Mutating a minibinder against a clostridial GntR-family regulator

The starting design is a 63-residue minibinder that lays its first strand alongside the N-terminal strand of its target, a GntR-family transcriptional regulator from Clostridia.

Target sequence: MFIKIDFTSDIPIYEQIKNQIIEAVARGELQNDDSLPSIRDLASEIGVNMHTVAKAYNELKDMGLIAINKKHGAYIAVSKSYDKEFLNEIIEEVTPIVAKAICKGMNKYELIRLIETIFDGFGGKKDE

Starting binder: MTREEAERRVREAFAAMPPGSNIAIVIDRDGEVRAHPLNRSSGLPPPTPEQLRELAEAVRALQ

The predicted pose of the binder on its target:
């Protein structure tokens, strides 16, 4: 696994860490029981406050993607399920993206194809 | 170089690392790209400085 942190980006560092780990799990690059770097080690290597890394790890825990405990530290622990609250969250996040695409003249089929391409990039199911 | 070719270069550079490698890539405020190995306890050898430099250069080309 590698985590790319871009200090030139407008994206907050904790969000960059979170997204890189989420995408690695989605690609199958990180699997259940895989260890993450300690908060101290990651913060030291990328040059940020430990609270920044802790924020990212706690959000990943709240999403049901990692577990944190004293014995094993932080590790991948994916709960493959979702509820209506999660669906509503996804709808809220995707809605402005779809609106922007429509404003730029993308039709529905172009947007669906874009989503399929992104999904397949994570090794998603290609048939059926 | 296309963006797709640059992304492939990054993927290939990382794939050349020892299995189970954890790497932090930092792009600083000046745009300099560095690769830092994270702490490991595996019996496998760590990435070489050349492997780390190639990964950093591949990421730089993607920028």
């Amino acid at each position: 696994m590698f985590i790319k942190i871009d200090f030139t980006s407008d994206i907050p560092i904790y969000e960059q860490i979170k997204n890189q780990i989420i995408e690695a799990v989605a690609r199958g690059e990180l699997q259940n029981d895989d260890s993450l770097p300690s908060i101290r080690d990651l913060a030291s290597e990328i040059g940020v406050n430990m609270h920044t890394v802790a924020k990212a790890y706690n959000e990943l825990k709240d999403m049901g993607l990692i577990a944190i405990n004293k014995k094993h530290g932080a590790y991948i622990a994916v709960s493959k399920s979702y509820d209506k609250e999660f669906l509503n969250e996804i709808i809220e996040e995707v809605t402005p993206i779809v609106a922007k695409a429509i404003c730029k003249g993308m039709n529905k089929y172009e947007l669906i194809r874009l989503i399929e391409t992104i999904f397949d990039g994570f090794g998603g199911k290609k048939d059926e | 170089m296309t963006r797709e070719e640059a992304e492939r270069r990054v993927r290939e550079a990382f794939a050349a690392m020892p299995p189970g490698s954890n790497i932090a890539i930092v792009i600083d405020r000046d745009g300099e790209v560095r690769a830092h190995p994270l702490n490991r306890s595996s019996g496998l050898p760590p990435p070489t400085p050349e492997q780390l430099r190639e990964l950093a250069e591949a990421v730089r080309a993607l920028q």

Binder residues Ser21, Ile23, Ile25 and Ile27 form backbone hydrogen bonds along the target's Met1, Ile3, Ile5 and Phe7. The binder's Val10, Phe14, Ile23 and Ile25 gather around target Phe2, while its Val26, His36 and Leu38 reach the target helix carrying Leu42, Glu45 and Ile46.

All structures and outcomes here are computed rather than measured, and real binding may differ. Each trial mutates the best design so far, called the incumbent.

1. V10G removes a first-helix side chain that touches target Phe2, and I27F enlarges a strand residue lying against target Lys4 and Asp6. Is this variant a tighter or a looser binder than the incumbent? Looser, by prediction. No reliable pose emerges, so contacts cannot explain the loss, though glycine may weaken the helix or the ring may crowd the strand pairing.

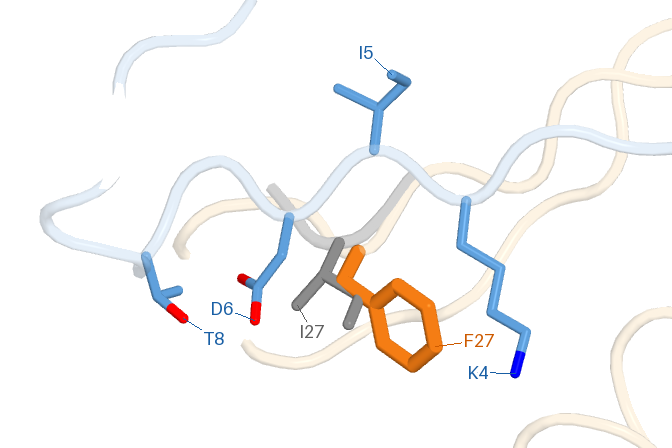
I27F, with the old side chain in gray, the new one in orange, and target Lys4, Ile5, Asp6 and Thr8 in blue. The close-ups each come from a single predicted structure, whose polar contacts are dashed; the description keeps to bonds found in a majority of the models.

2. F14K puts lysine in the first helix, replacing a ring that rests on target Met1 and Phe2. Would you regret ordering it? No, predicted binding improves greatly, and this becomes the incumbent. Lys14 touches only target Phe2, which loses binder Val10 but gains Met17 and Leu55, and binder Asn22 now hydrogen-bonds to the backbone of target Met1. The slimmer side chain may let the binder settle more closely around Phe2.

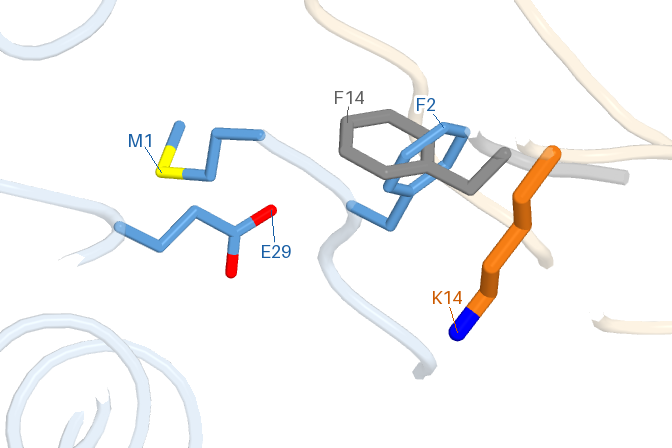
F14K with target Met1, Phe2 and Glu29.

3. I23V shortens a strand residue that touches target Phe2 and pairs with target Met1 and Ile3. Does it help, hurt or make no difference? It is predicted to be neutral, so the incumbent stays. Val23 keeps those contacts, although binder Ile25 loses touch with Phe2. A smaller branched hydrophobic residue seems sufficient.

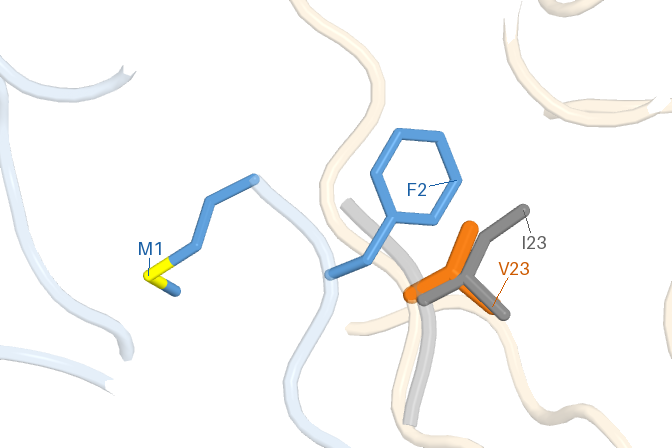
I23V with target Met1 and Phe2.

4. N22M replaces the first-strand asparagine bonded to target Met1, and H36R replaces a second-strand histidine resting on target Glu45. Would you agree that this variant binds better? Yes, in the model it does, and both mutations carry forward. Met22 trades the hydrogen bond for packing against target Met1, Leu36 and Pro37, a nonpolar patch suited to its flexible side chain. Arg36 adds a salt bridge to Glu45. This trial cannot divide the credit.

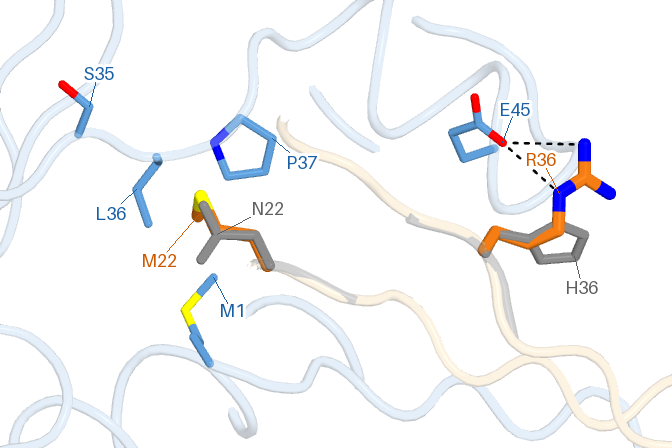
N22M and H36R with target Met1, Ser35, Leu36, Pro37 and Glu45.

5. R29P alters a loop residue that grazes target Phe7 and Thr8. Would the binder hold on more firmly? No, its expected grip is about the same, and Arg29 stays. Proline does lie against Phe7, but this contact at the edge of the interface apparently adds little.

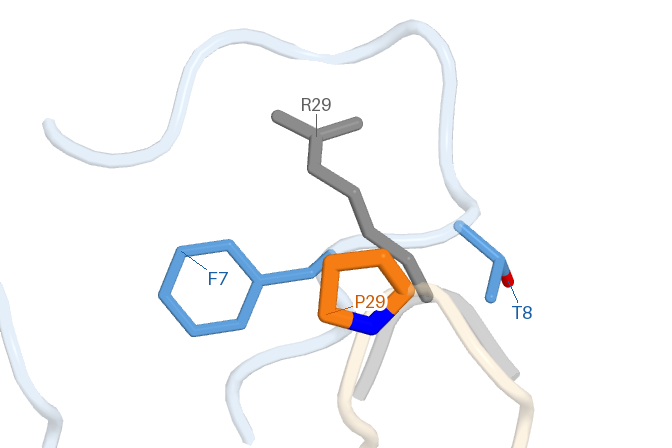
R29P with target Phe7 and Thr8.

6. In the first strand, M22I changes the residue covering target Met1, Leu36 and Pro37, and I25Q changes one touching target Phe2 and Lys4. Does the pair reduce affinity? Yes, predicted affinity falls sharply, and both are dropped. Ile22 no longer reaches target Leu36, while Gln25 keeps its backbone bonds but leaves Phe2. Lost hydrophobic packing at either site could be responsible.

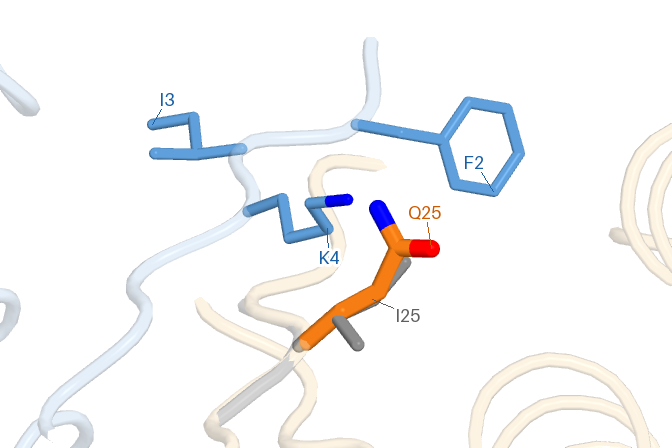
I25Q with target Phe2, Ile3 and Lys4.

7. M17F puts a ring at a loop position that contacts target Phe2. Is the result tighter or looser? Neither, as computed affinity roughly matches the incumbent's, and Met17 remains. Phe17 also meets Phe2, suggesting that either nonpolar side chain can cover it.

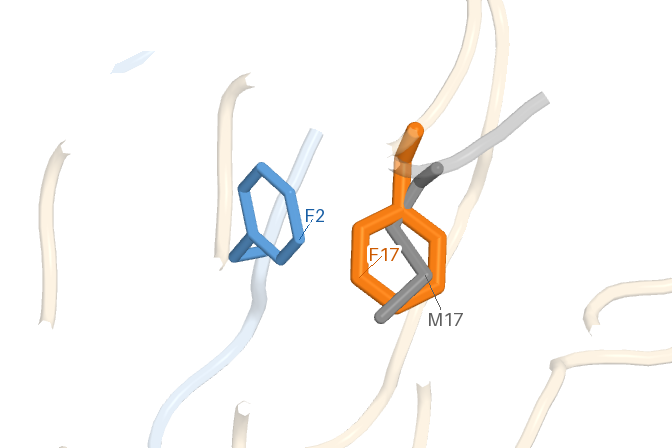
M17F with target Phe2.

8. D28I replaces an aspartate at the end of the first strand, in faint contact with target Phe7 and Thr8. Is this an order you would regret? Probably, since modelled binding gets far worse, and Asp28 is retained. The pose shifts, and Ile28 takes up the contacts with target Lys4 through Phe7 first seen for binder Ile27. Binder Ile23 and Ile25 lose target Phe2, and Ile23 also loses its backbone bond to target Ile3. The extra hydrophobic residue may pull the strand out of register.

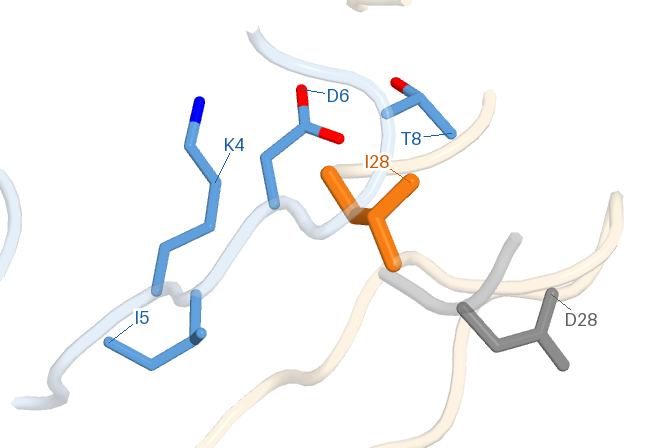
D28I with target Lys4, Ile5, Asp6 and Thr8, the old binder laid onto the new pose.

9. I23R puts a charge in the strand beside target Phe2, and L38S shrinks a loop residue lying on target Pro37, Leu42 and Glu45. Is the pair helpful, harmful or neutral? Very harmful to predicted binding, so the incumbent stands. The model finds no dependable pose to inspect. Both mutations remove hydrophobic side chains from the interface, and either might be to blame.

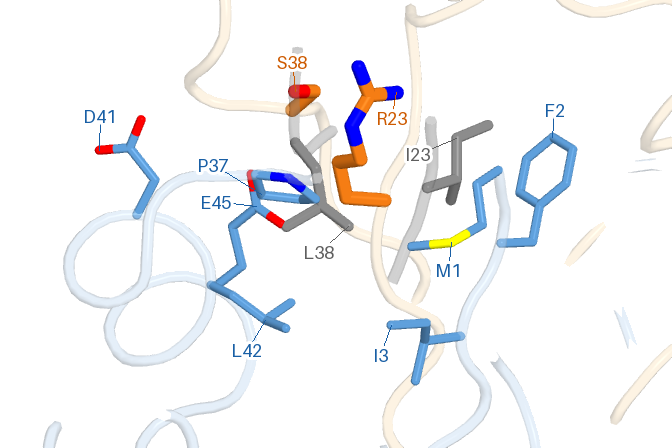
I23R and L38S with target Met1, Phe2, Ile3, Pro37, Asp41, Leu42 and Glu45.

10. R40K swaps one positive residue for another in a loop that skims target Asp41. Would you agree with calling it a better binder? No, the two are predicted to be about equal, and Arg40 stays. Lys40 makes no lasting target contact, so arginine's light touch probably matters little.

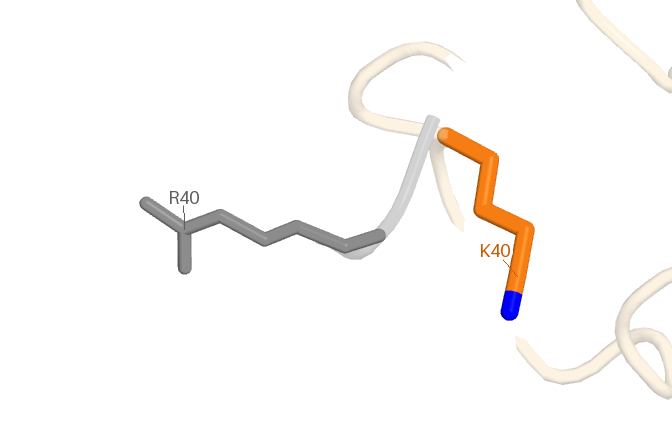
R40K, with the old binder laid onto the new pose and no target residue close enough to draw.

11. R36N replaces the second-strand arginine that forms a salt bridge with target Glu45. Would asparagine give a firmer hold? No, the modelled hold is about as firm as before, and Arg36 remains. Asn36 only brushes Glu45, so the salt bridge appears dispensable. This hints that Met22 matters more in trial 4, though N22M is never tested alone.

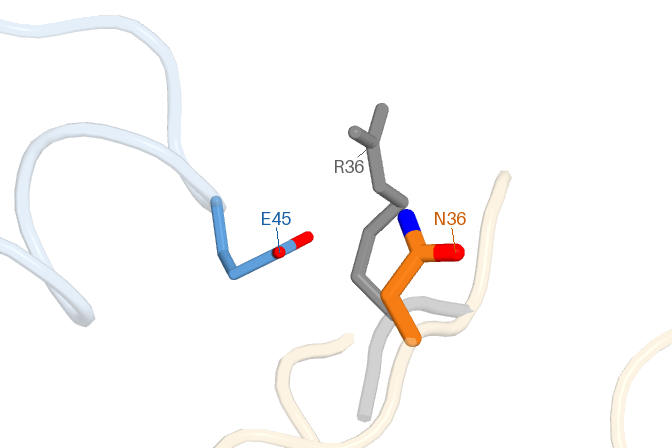
R36N with target Glu45.

12. I23T introduces a hydroxyl where the strand's isoleucine meets target Phe2. Does it lower affinity? Yes, computed affinity drops, and Ile23 is kept. Thr23 preserves the backbone bonds to target Met1 and Ile3 but loses Phe2. Since the similarly shaped valine is tolerated, polarity is the likely problem.

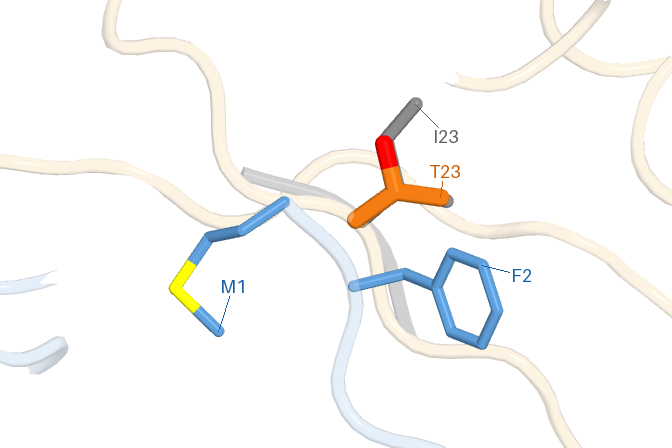
I23T with target Met1 and Phe2.

13. V26I adds one carbon to a strand residue set against target Phe7 and Ile46. Does binding tighten or loosen? Neither, according to the prediction, and Val26 stays. Ile26 touches the same partners, so there seems to be room for the extra carbon but no reward.

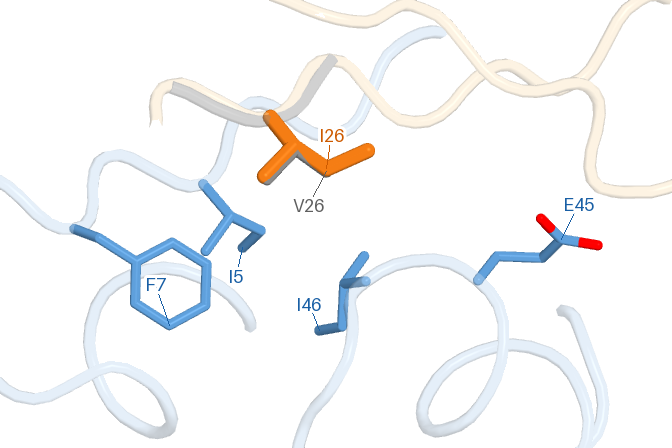
V26I with target Ile5, Phe7, Glu45 and Ile46.

14. G31Q adds a side chain in the second strand, just within reach of target Thr8, and R40Y replaces the loop arginine skimming target Asp41. Would you regret ordering these? Probably, because expected binding worsens, and neither is kept. Gln31 still only grazes Thr8, and Tyr40 finds no stable partner. Elsewhere, binder Val10 regains target Phe2, and binder Lys14 forms a salt bridge with target Glu29 while nearing the like charge of target Arg27. These mixed changes do not clearly explain the loss.

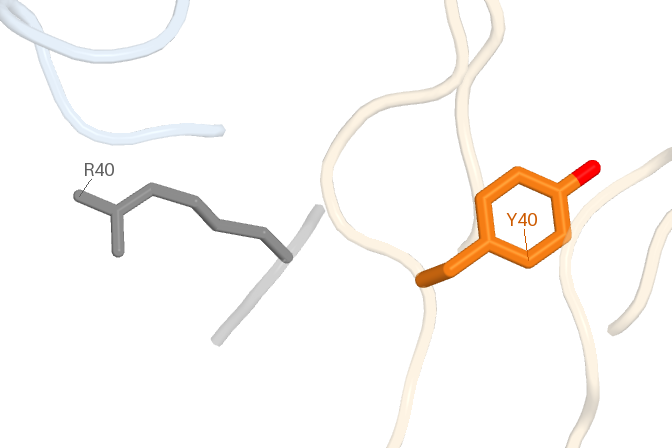
R40Y, with the old binder overlaid on the new pose and no target residue near enough to show.

15. K14F restores the original ring where the helix lysine touches target Phe2, and R36F replaces the arginine paired with target Glu45. Do they help, hurt or change nothing? They hurt predicted binding badly and are discarded. Phe36 touches Glu45 without a salt bridge. Phe14 regains target Met1, but binder Met17 and Leu55 lose Phe2. That reversal of trial 2 points toward position 14, although a ring beside the glutamate may also cost something.

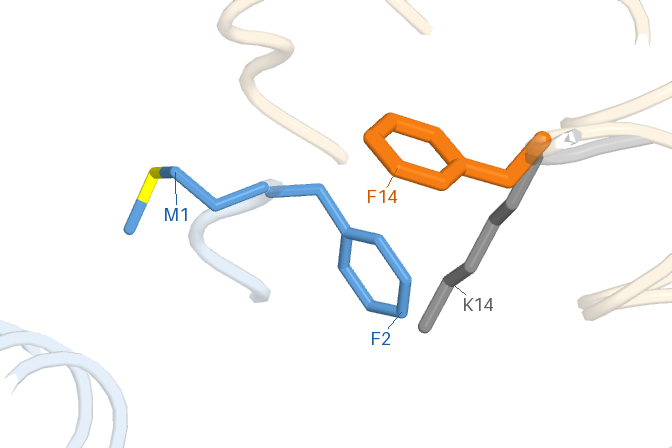
K14F with target Met1 and Phe2.

16. In the first strand, A24Y enlarges a residue that scarcely reaches target Ile3 and Ile46, and V26L reshapes the one against target Phe7 and Ile46. Would you agree that this beats the incumbent? No, it is predicted to bind worse and is set aside. Tyr24 contacts target Ile3, Leu42 and Ile46, but binder Leu38 loses Leu42, and Leu26 exchanges target Phe7 for Ile5. The added bulk may displace packing that already fits.

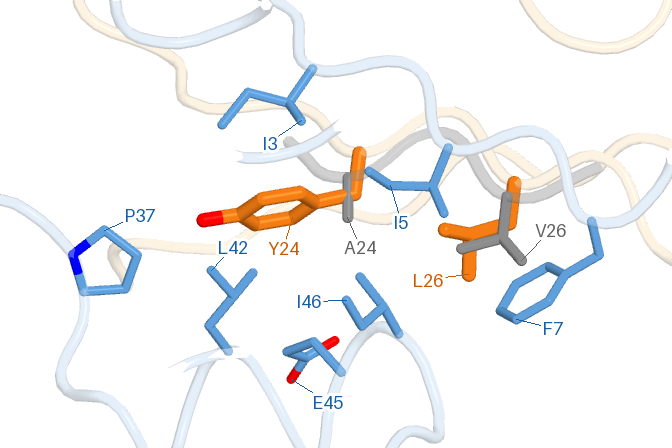
A24Y and V26L with target Ile3, Ile5, Phe7, Pro37, Leu42, Glu45 and Ile46.

17. S21F changes the loop residue whose backbone bonds to target Met1, and V26W puts tryptophan at the strand position facing target Phe7 and Ile46. Would the binder grip more firmly? No, far less firmly in the model, and the incumbent remains. Without a trustworthy pose the cause is uncertain. Crowding at position 26 is plausible, but Phe21 could also disturb the start of the strand pairing.

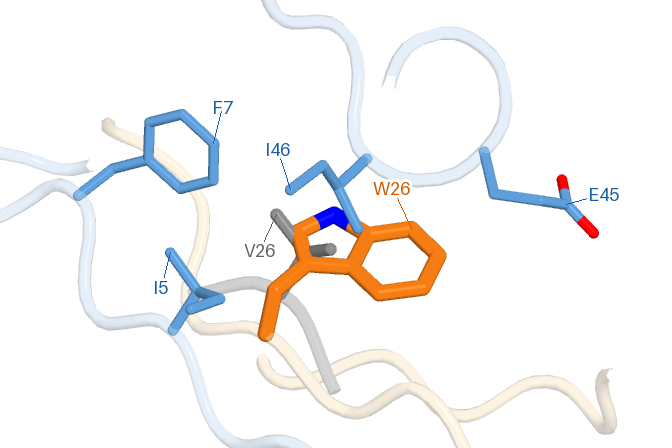
V26W with target Ile5, Phe7, Glu45 and Ile46.

The best design comes from trial 4 and carries F14K, N22M and H36R. Its interface is modelled with confidence, and it is predicted to bind far better than the start.

Final binder: MTREEAERRVREAKAAMPPGSMIAIVIDRDGEVRARPLNRSSGLPPPTPEQLRELAEAVRALQ

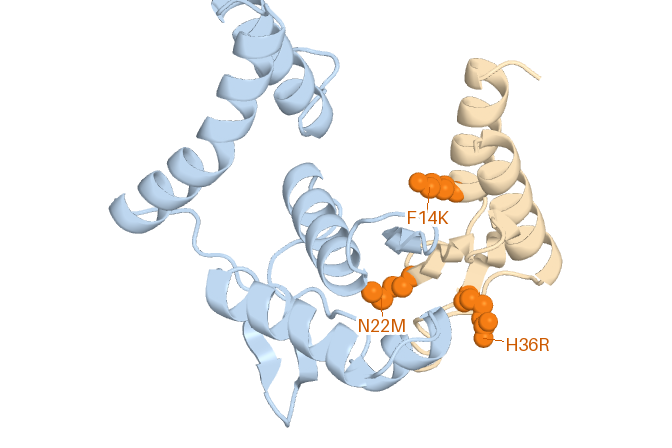
The final complex, with the target in pale blue, the binder in pale orange and the side chains that differ from the start as orange spheres.

The predictions favor a binder strand paired in register with the target's Met1 through Phe7, using the backbones of binder positions 21, 23, 25 and 27. They favor enclosing target Phe2 with isoleucine or valine at 23, methionine or phenylalanine at 17, Ile25 and Leu55, and with lysine in preference to phenylalanine at 14. The neighboring nonpolar surface suits methionine at binder position 22, valine or isoleucine at 26, and leucine at 38. A salt bridge from position 36 appears optional.

The predictions disfavor a polar residue at binder position 23 and isoleucine at 28. With less certainty, because these mutations come paired with others, they also discourage polar residues at 25 and 38, glycine at 10, and large rings at 21, 24, 26 and 27.